# Fitting a minibinder to the helices of a WXG100 protein

How does a binder cover a greasy surface that has charges along its edges? This site offers helices lined with leucine, isoleucine and alanine, interspersed with lysine, arginine and glutamate. Nonpolar groups generally benefit from burial, while charged ones pay a price for leaving water.

The target was a WXG100 family type VII secretion target from Streptomyces, and the binder was a 90-residue minibinder that faced it with a set of beta strands. All structures here were predicted, and each effect came from comparing computed interfaces, with nothing measured.

Target sequence: MADPKQVVYDFNAADALSKALGLAYDKITALAELRAGQRTAQLEQVGREWRGGKRQQFDSEFNAQQAALGRLAKEVIGIQAKVNHATDQANKARAALLKNPEGN

Starting binder: DNRLLEYTQEGNKATVYDKDKDRTYTAINIKGKPYLYFVFDGYVFVIDLDGDIYIYKVKDDVKPELYEDKDGNIKLRIEGKDYIKIYEIQ

Computed backbone of the complex, before any changes:
Amino acid sequence: MADPKQVVYDFNAADALSKALGLAYDKITALAELRAGQRTAQLEQVGREWRGGKRQQFDSEFNAQQAALGRLAKEVIGIQAKVNHATDQANKARAALLKNPEGN
Amino acid sequence: DNRLLEYTQEGNKATVYDKDKDRTYTAINIKGKPYLYFVFDGYVFVIDLDGDIYIYKVKDDVKPELYEDKDGNIKLRIEGKDYIKIYEIQ
Repeated sequence: MADPKQVVYDFNAADALSKALGLAYDKITALAELRAGQRTAQLEQVGREWRGGKRQQFDSEFNAQQAALGRLAKEVIGIQAKVNHATDQANKARAALLKNPEGN
Repeated sequence: DNRLLEYTQEGNKATVYDKDKDRTYTAINIKGKPYLYFVFDGYVFVIDLDGDIYIYKVKDDVKPELYEDKDGNIKLRIEGKDYIKIYEIQ
């Protein structure tokens, strides 16, 4: 695939992963927003009369699930950033080789 | 910074391994549909990028694999230390 002085980087894999990770971030954040809206609607329907331990457990589980979605979104965009940075570095290395193909 | 990303690509599947966090992310196209799957924070996530998110709680280090079986069904195989679980993905 590459000469000893060539850039060794799987640009196709990196591009596929970066695109998938970006779309996943959008979908995860949209899910979190959808869940918050559905909870608000549910609590407006029954929440005025619903109190006590089962309500506390419901709130705690919801909050934990929303926090987990937040951590997931951060993970996904974090790895996308690492992939994009690696691609940028590989592109810079390739551009440098094209301008000075003899390594001079 | 000694962080290394390792990539593999095999046909319709592209995988990146983040050595710093010891986590693997896989993008795959099955029957024209794009998926992303990985293990994070005690769960296996399968994200249908055109549809739903599927979440499976796990207690062990597991190896997930999303694939099309011989009948055309999309399956998730989760291999743990002492078990294998297979789910159908819609």

A script chose the substitutions, making each mutant from the best design so far.

## 1. I30R

Binder Ile30, on strand 3, had no consistent contact with the target. With arginine there, computed binding went down, and the binder could not be placed reliably. The contacts do not explain why.

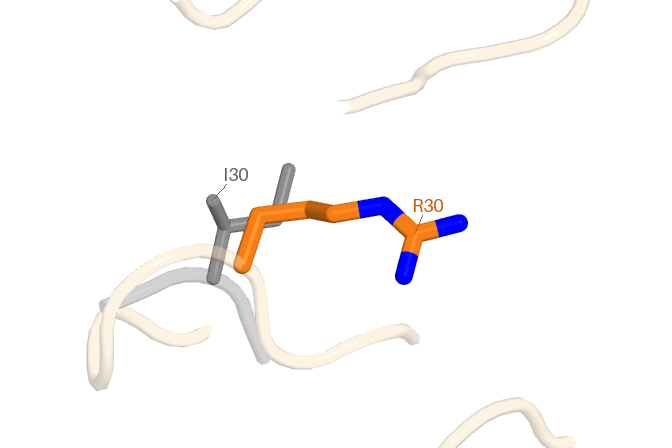
I30R, with no target residue near enough to draw; close-ups show the old side chain in gray, the new one in orange and target residues in blue. These views use one predicted model apiece and draw its polar contacts as dashes; only those that persist from model to model count as bonds in the text.

## 2. F40L

On strand 4, binder Phe40 lay against target Arg71, Leu72 and Glu75. The mutant came out far behind in the prediction. No dependable binding arrangement emerged, perhaps because leucine offered less surface than the ring in this version of the binder.

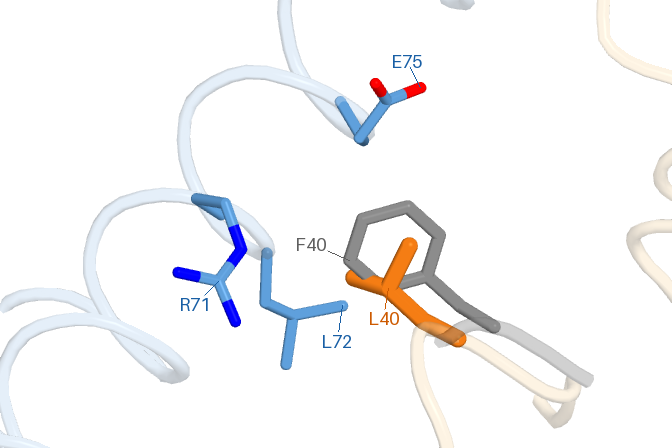
F40L beside target Arg71, Leu72 and Glu75.

## 3. Y25R

Binder Tyr25, on strand 3, touched target Glu75 and Ile79 and hydrogen-bonded to the glutamate. The arginine mutant was predicted to bind much worse, and its placement was uncertain. Arginine could in principle pair with glutamate, but it probably made a poor substitute for the ring's packing.

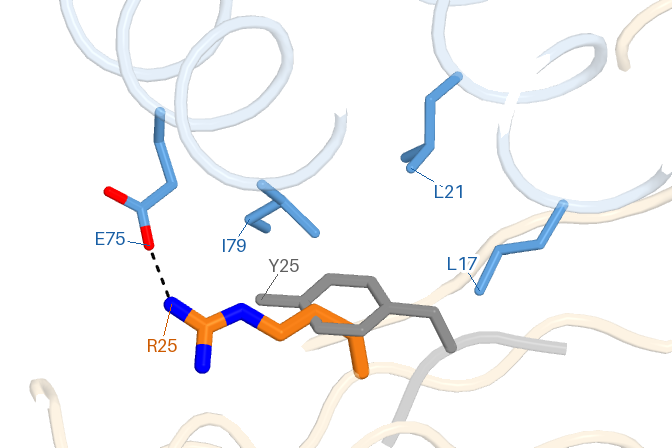
Y25R with target Leu17, Leu21, Glu75 and Ile79.

## 4. F38W

Phe38, on the binder's strand 4, rested on target Leu72. Tryptophan sent computed binding sharply down. The complex was too uncertain to read contacts from, though the double ring may have been too bulky.

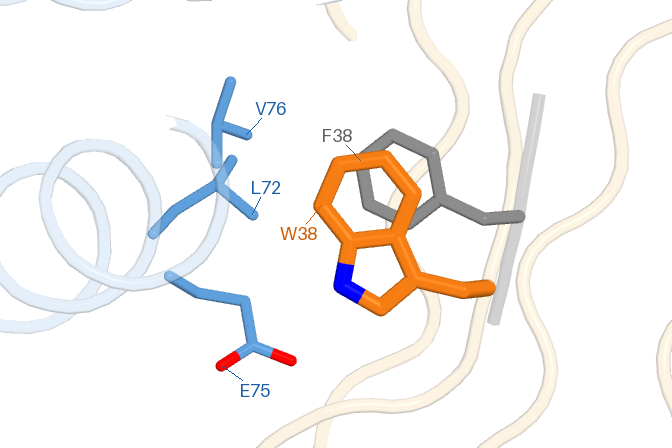
F38W near target Leu72, Glu75 and Val76.

## 5. R3N/F38L

Binder Arg3 sat in a loop without a regular target partner, while Phe38 touched target Leu72. This pair came out ahead in the prediction and was carried forward.

Asn3 also stayed clear of the target, Leu38 kept the Leu72 contact, and binder Ile47 picked up target Lys27. A smaller side chain at 38 may have let the strands settle against the helices, consistent with the tryptophan result, but neither substitution was tested alone.

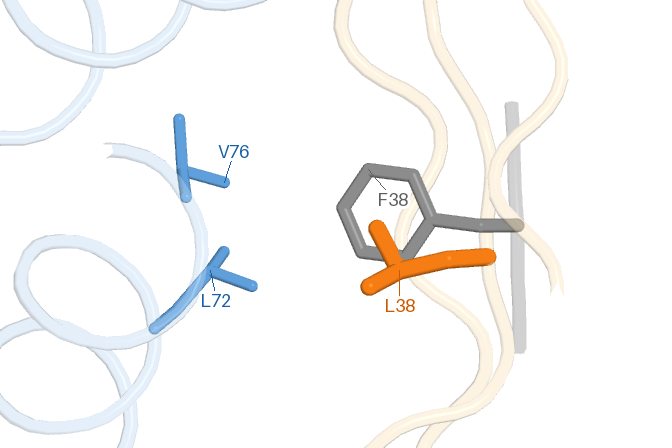
F38L with target Leu72 and Val76.

## 6. L49N

From a binder loop, Leu49 nestled against target Ala20, Leu23 and Ala24. Predicted binding fell steeply with asparagine, leaving no trustworthy placement. Those three nonpolar side chains offer an amide no hydrogen bonds, which likely made it costly to bury.

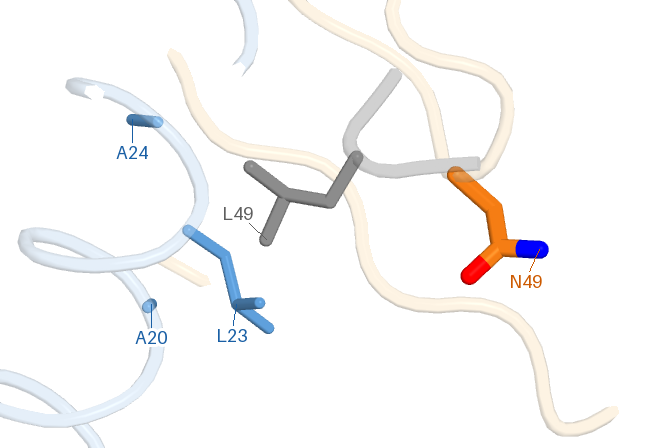
L49N laid onto the earlier design's pose, beside target Ala20, Leu23 and Ala24.

## 7. Q9K/F40L

Binder Gln9, on strand 1, touched target Ala13 and hydrogen-bonded to its backbone, while Phe40 covered target Arg71, Leu72 and Glu75. The double mutant was predicted to bind worse.

Leu40 kept all three partners, so leucine could fit in this background. Lys9 only grazed target Asp10, and binder Tyr7 lost target Tyr9 and Ala14, although contacts were added at target Ile79 and Lys82. A looser strand 1, the smaller side chain at 40, or both could have been responsible.

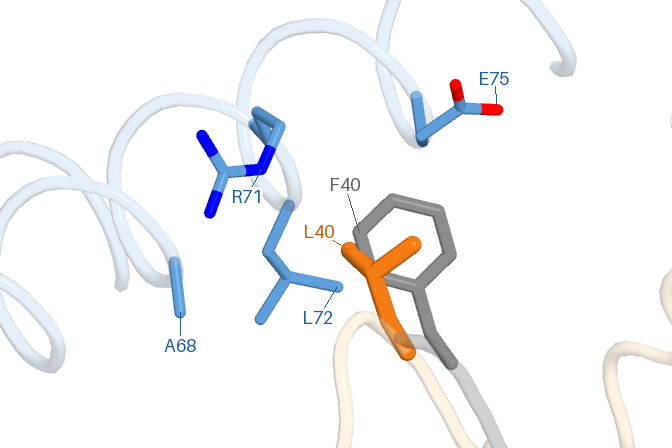
F40L among target Ala68, Arg71, Leu72 and Glu75.

## 8. R23I

Arg23, on binder strand 3, leaned on target Glu75 and formed a salt bridge with it. Computed binding went up with isoleucine, making this the best design so far.

Ile23 still touched Glu75, without the charge pair. Binder Tyr25 lost its hydrogen bond to that glutamate but reached target Leu21, binder Tyr7 traded target Ala13 for Val83, and binder Tyr43 met target Gln65. Exposed salt bridges often contribute little, and the rearranged packing plausibly outweighed the lost polar bonds.

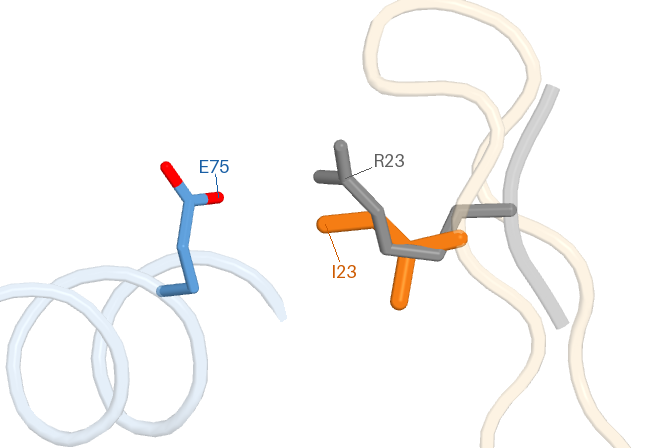
R23I next to target Glu75.

## 9. A27Q/F40D

Binder Ala27, on strand 3, just brushed target Leu17 and Ala20, and Phe40 spanned target Arg71, Leu72 and Glu75. Together the substitutions put the mutant far behind in the prediction, with no well-defined complex. Aspartate may have been ill-suited to Leu72 and repelled by Glu75, or glutamine may have lacked room. Their effects cannot be separated.

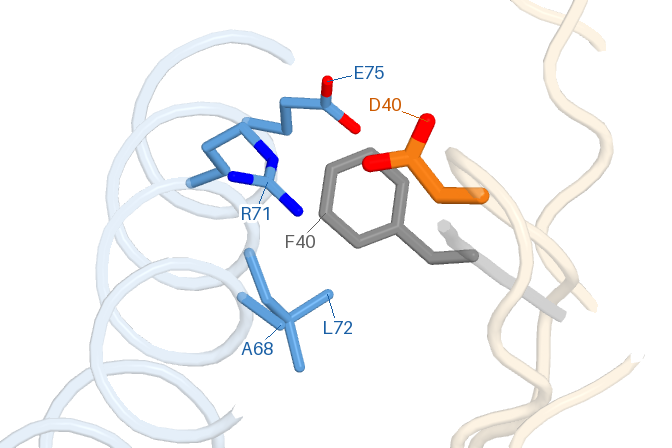
F40D with target Ala68, Arg71, Leu72 and Glu75.

## 10. D41P

Asp41, in a binder loop, touched target Ala68 and made a salt bridge with target Arg71. Proline lowered computed binding greatly, and the binder's position became unclear. It removed the charge, but it also restricts backbone geometry and may have distorted the loop beside Phe40.

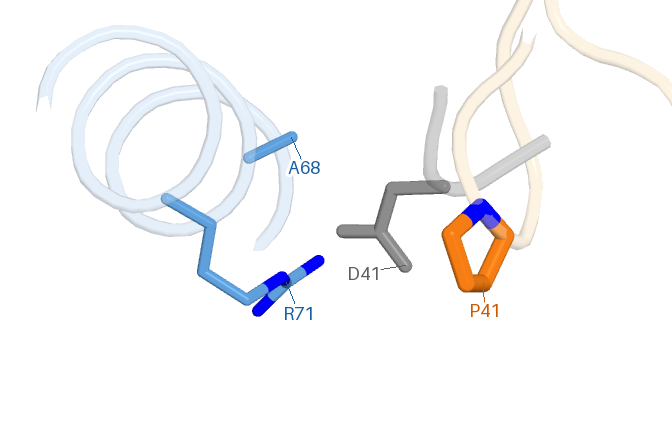
D41P near target Ala68 and Arg71.

## 11. I53H

On strand 6, binder Ile53 fitted against target Lys27, Ile28 and Leu31. The prediction for histidine was much worse. His53 retained only Leu31, suggesting that a flat, polar ring could not fill the space as a branched hydrocarbon had.

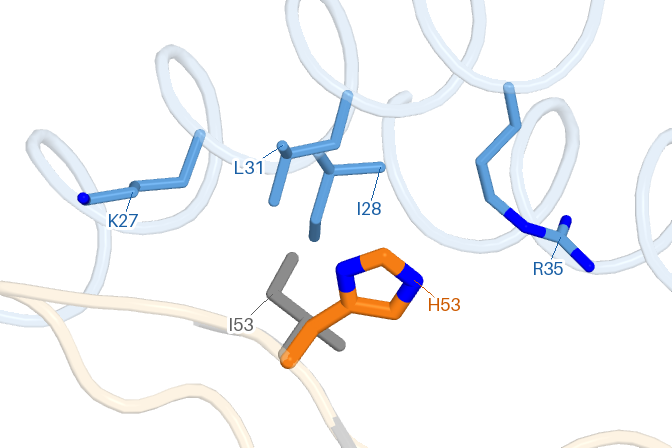
I53H with target Lys27, Ile28, Leu31 and Arg35.

## 12. K21D

The binder's loop residue Lys21 lay against target Glu75 in a salt bridge. Reversing its charge caused a large drop in computed binding. No reliable arrangement was found, and repulsion between aspartate and Glu75 is a likely reason.

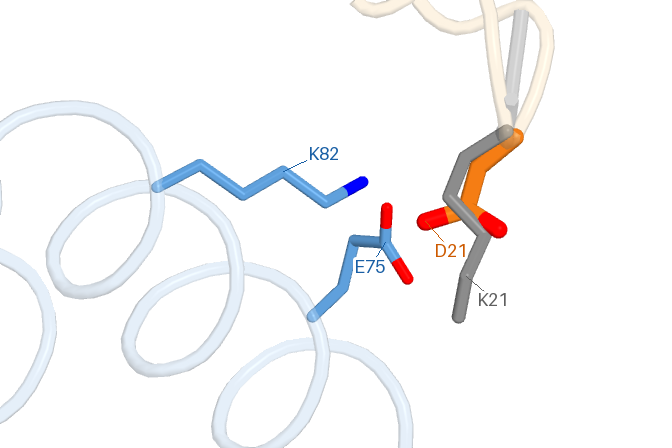
K21D beside target Glu75 and Lys82.

## 13. Y25F

In the best design so far, binder Tyr25 contacted target Leu21 and Ile79. Without its hydroxyl, the mutant was predicted to bind far worse.

Phe25 kept both partners and added target Leu17, and the hydrogen bond to Glu75 had already gone, so the local contacts do not explain the drop. Farther away, binder Tyr7 lost target Tyr9 and Ala14, which may reflect a wider shift.

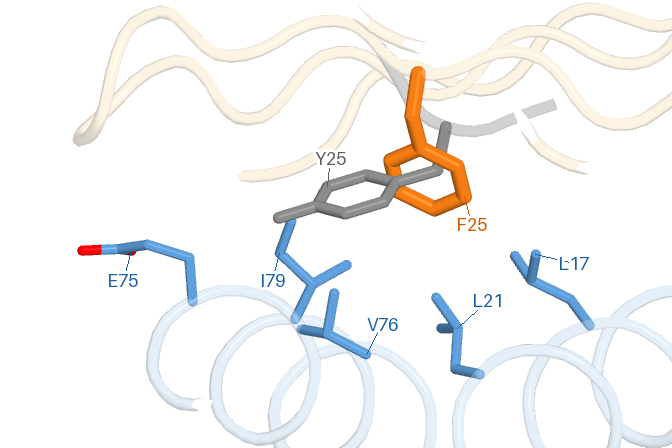
Y25F among target Leu17, Leu21, Glu75, Val76 and Ile79.

## 14. I23W/I47V

Binder Ile23 touched target Glu75, while Ile47, on strand 5, sat against target Ala24, Lys27 and Ile28. This mutant trailed by a wide margin in the prediction and could not be positioned with confidence. Crowding from tryptophan or a gap left by valine could each have contributed.

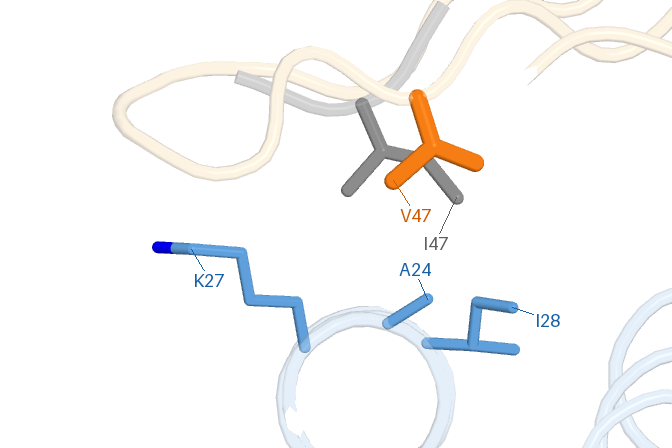
I47V with target Ala24, Lys27 and Ile28.

## 15. I23V

Here binder Ile23, which rested on target Glu75, was shortened by one carbon. Computed binding went down sharply. Val23 made no lasting target contact, so this position seems to need the reach that both isoleucine and arginine had.

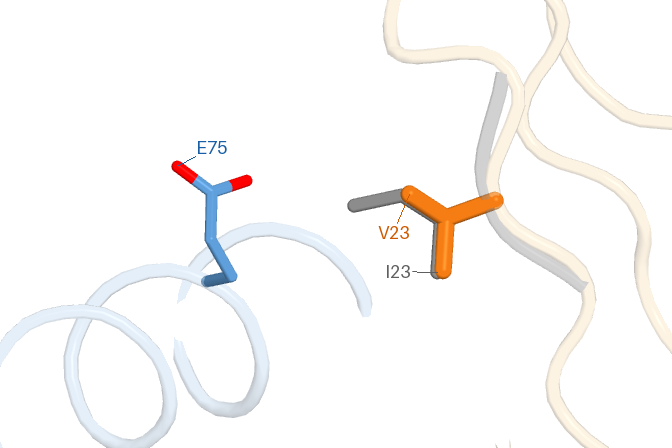
I23V near target Glu75.

## 16. Y7I

Binder Tyr7, on strand 1, hydrogen-bonded to target Tyr9 and packed against it, along with target Ala14, Leu17 and Val83. The isoleucine mutant was predicted to bind better, and the substitution was kept.

Ile7 touched target Tyr9, Ala13 and Val83, and binder Val16 gained target Ile79. A compact, branched side chain suits a strand and may have fitted this mostly nonpolar patch well enough to offset the lost hydrogen bond.

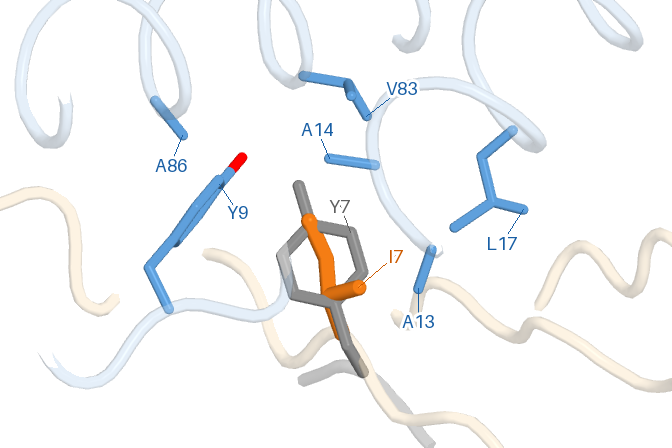
Y7I with target Tyr9, Ala13, Ala14, Leu17, Val83 and Ala86.

## 17. D41Y

Binder Asp41 formed a salt bridge from its loop to target Arg71. Tyrosine left computed binding essentially unchanged and was not kept.

Tyr41 lay against target Ala67, Ala68 and Arg71 and hydrogen-bonded to the arginine, apparently an even trade. The charge therefore seems replaceable, which points toward backbone restriction as proline's problem.

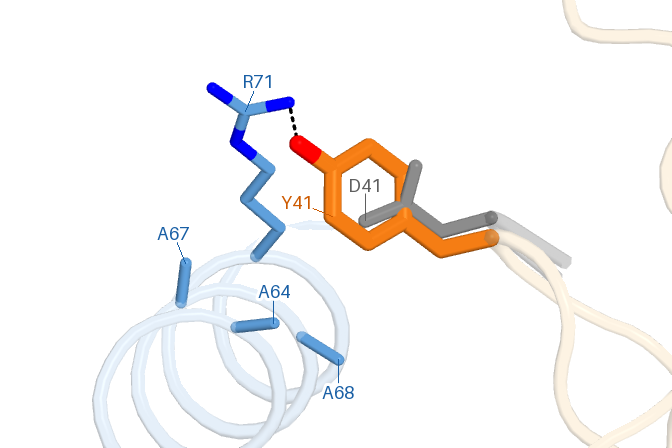
D41Y beside target Ala64, Ala67, Ala68 and Arg71.

## What this target wants from a binder

The best design overall carried R3N/Y7I/R23I/F38L. It came out far ahead of the start in the prediction, with a confidently modelled interface.

Final binder: DNNLLEITQEGNKATVYDKDKDITYTAINIKGKPYLYLVFDGYVFVIDLDGDIYIYKVKDDVKPELYEDKDGNIKLRIEGKDYIKIYEIQ

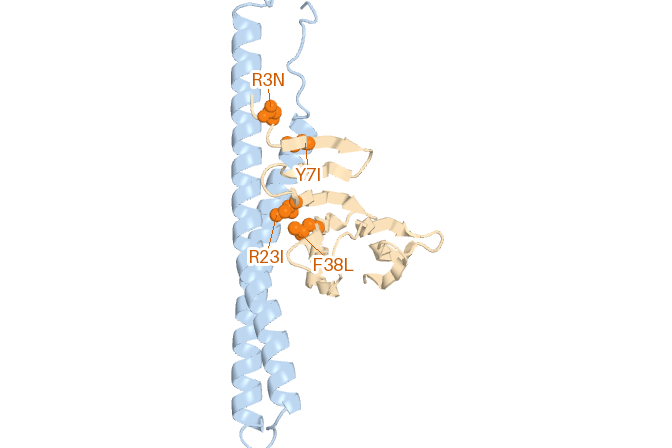
The final complex, with the target in pale blue, the binder in pale orange and the side chains changed by R3N/Y7I/R23I/F38L as orange spheres.

The predictions favored a broad nonpolar face built from closely sized side chains. Binder Ile47, Leu49 and Ile53 covered the target helix from Ala20 to Leu31, binder Leu38 and Phe40 met target Leu72, and binder Ile7 joined target Tyr9, Ala13 and Val83. Medium aliphatic residues were preferred at 7, 23, 49 and 53, while the evidence for Leu38 and Ile47 came from paired substitutions. Rings were favored at 40 and at 25, where tyrosine specifically did best against target Leu21 and Ile79.

Charge mattered selectively. The models favored keeping binder Lys21 opposite target Glu75, whereas position 23 did better without its salt bridge, and position 41 engaged target Arg71 about equally well with aspartate or tyrosine.

The predictions argued against polar residues at binder positions 49 and 53, an acid at 21, arginine at 25 or 30, proline at 41, tryptophan at 38 and a side chain as short as valine at 23.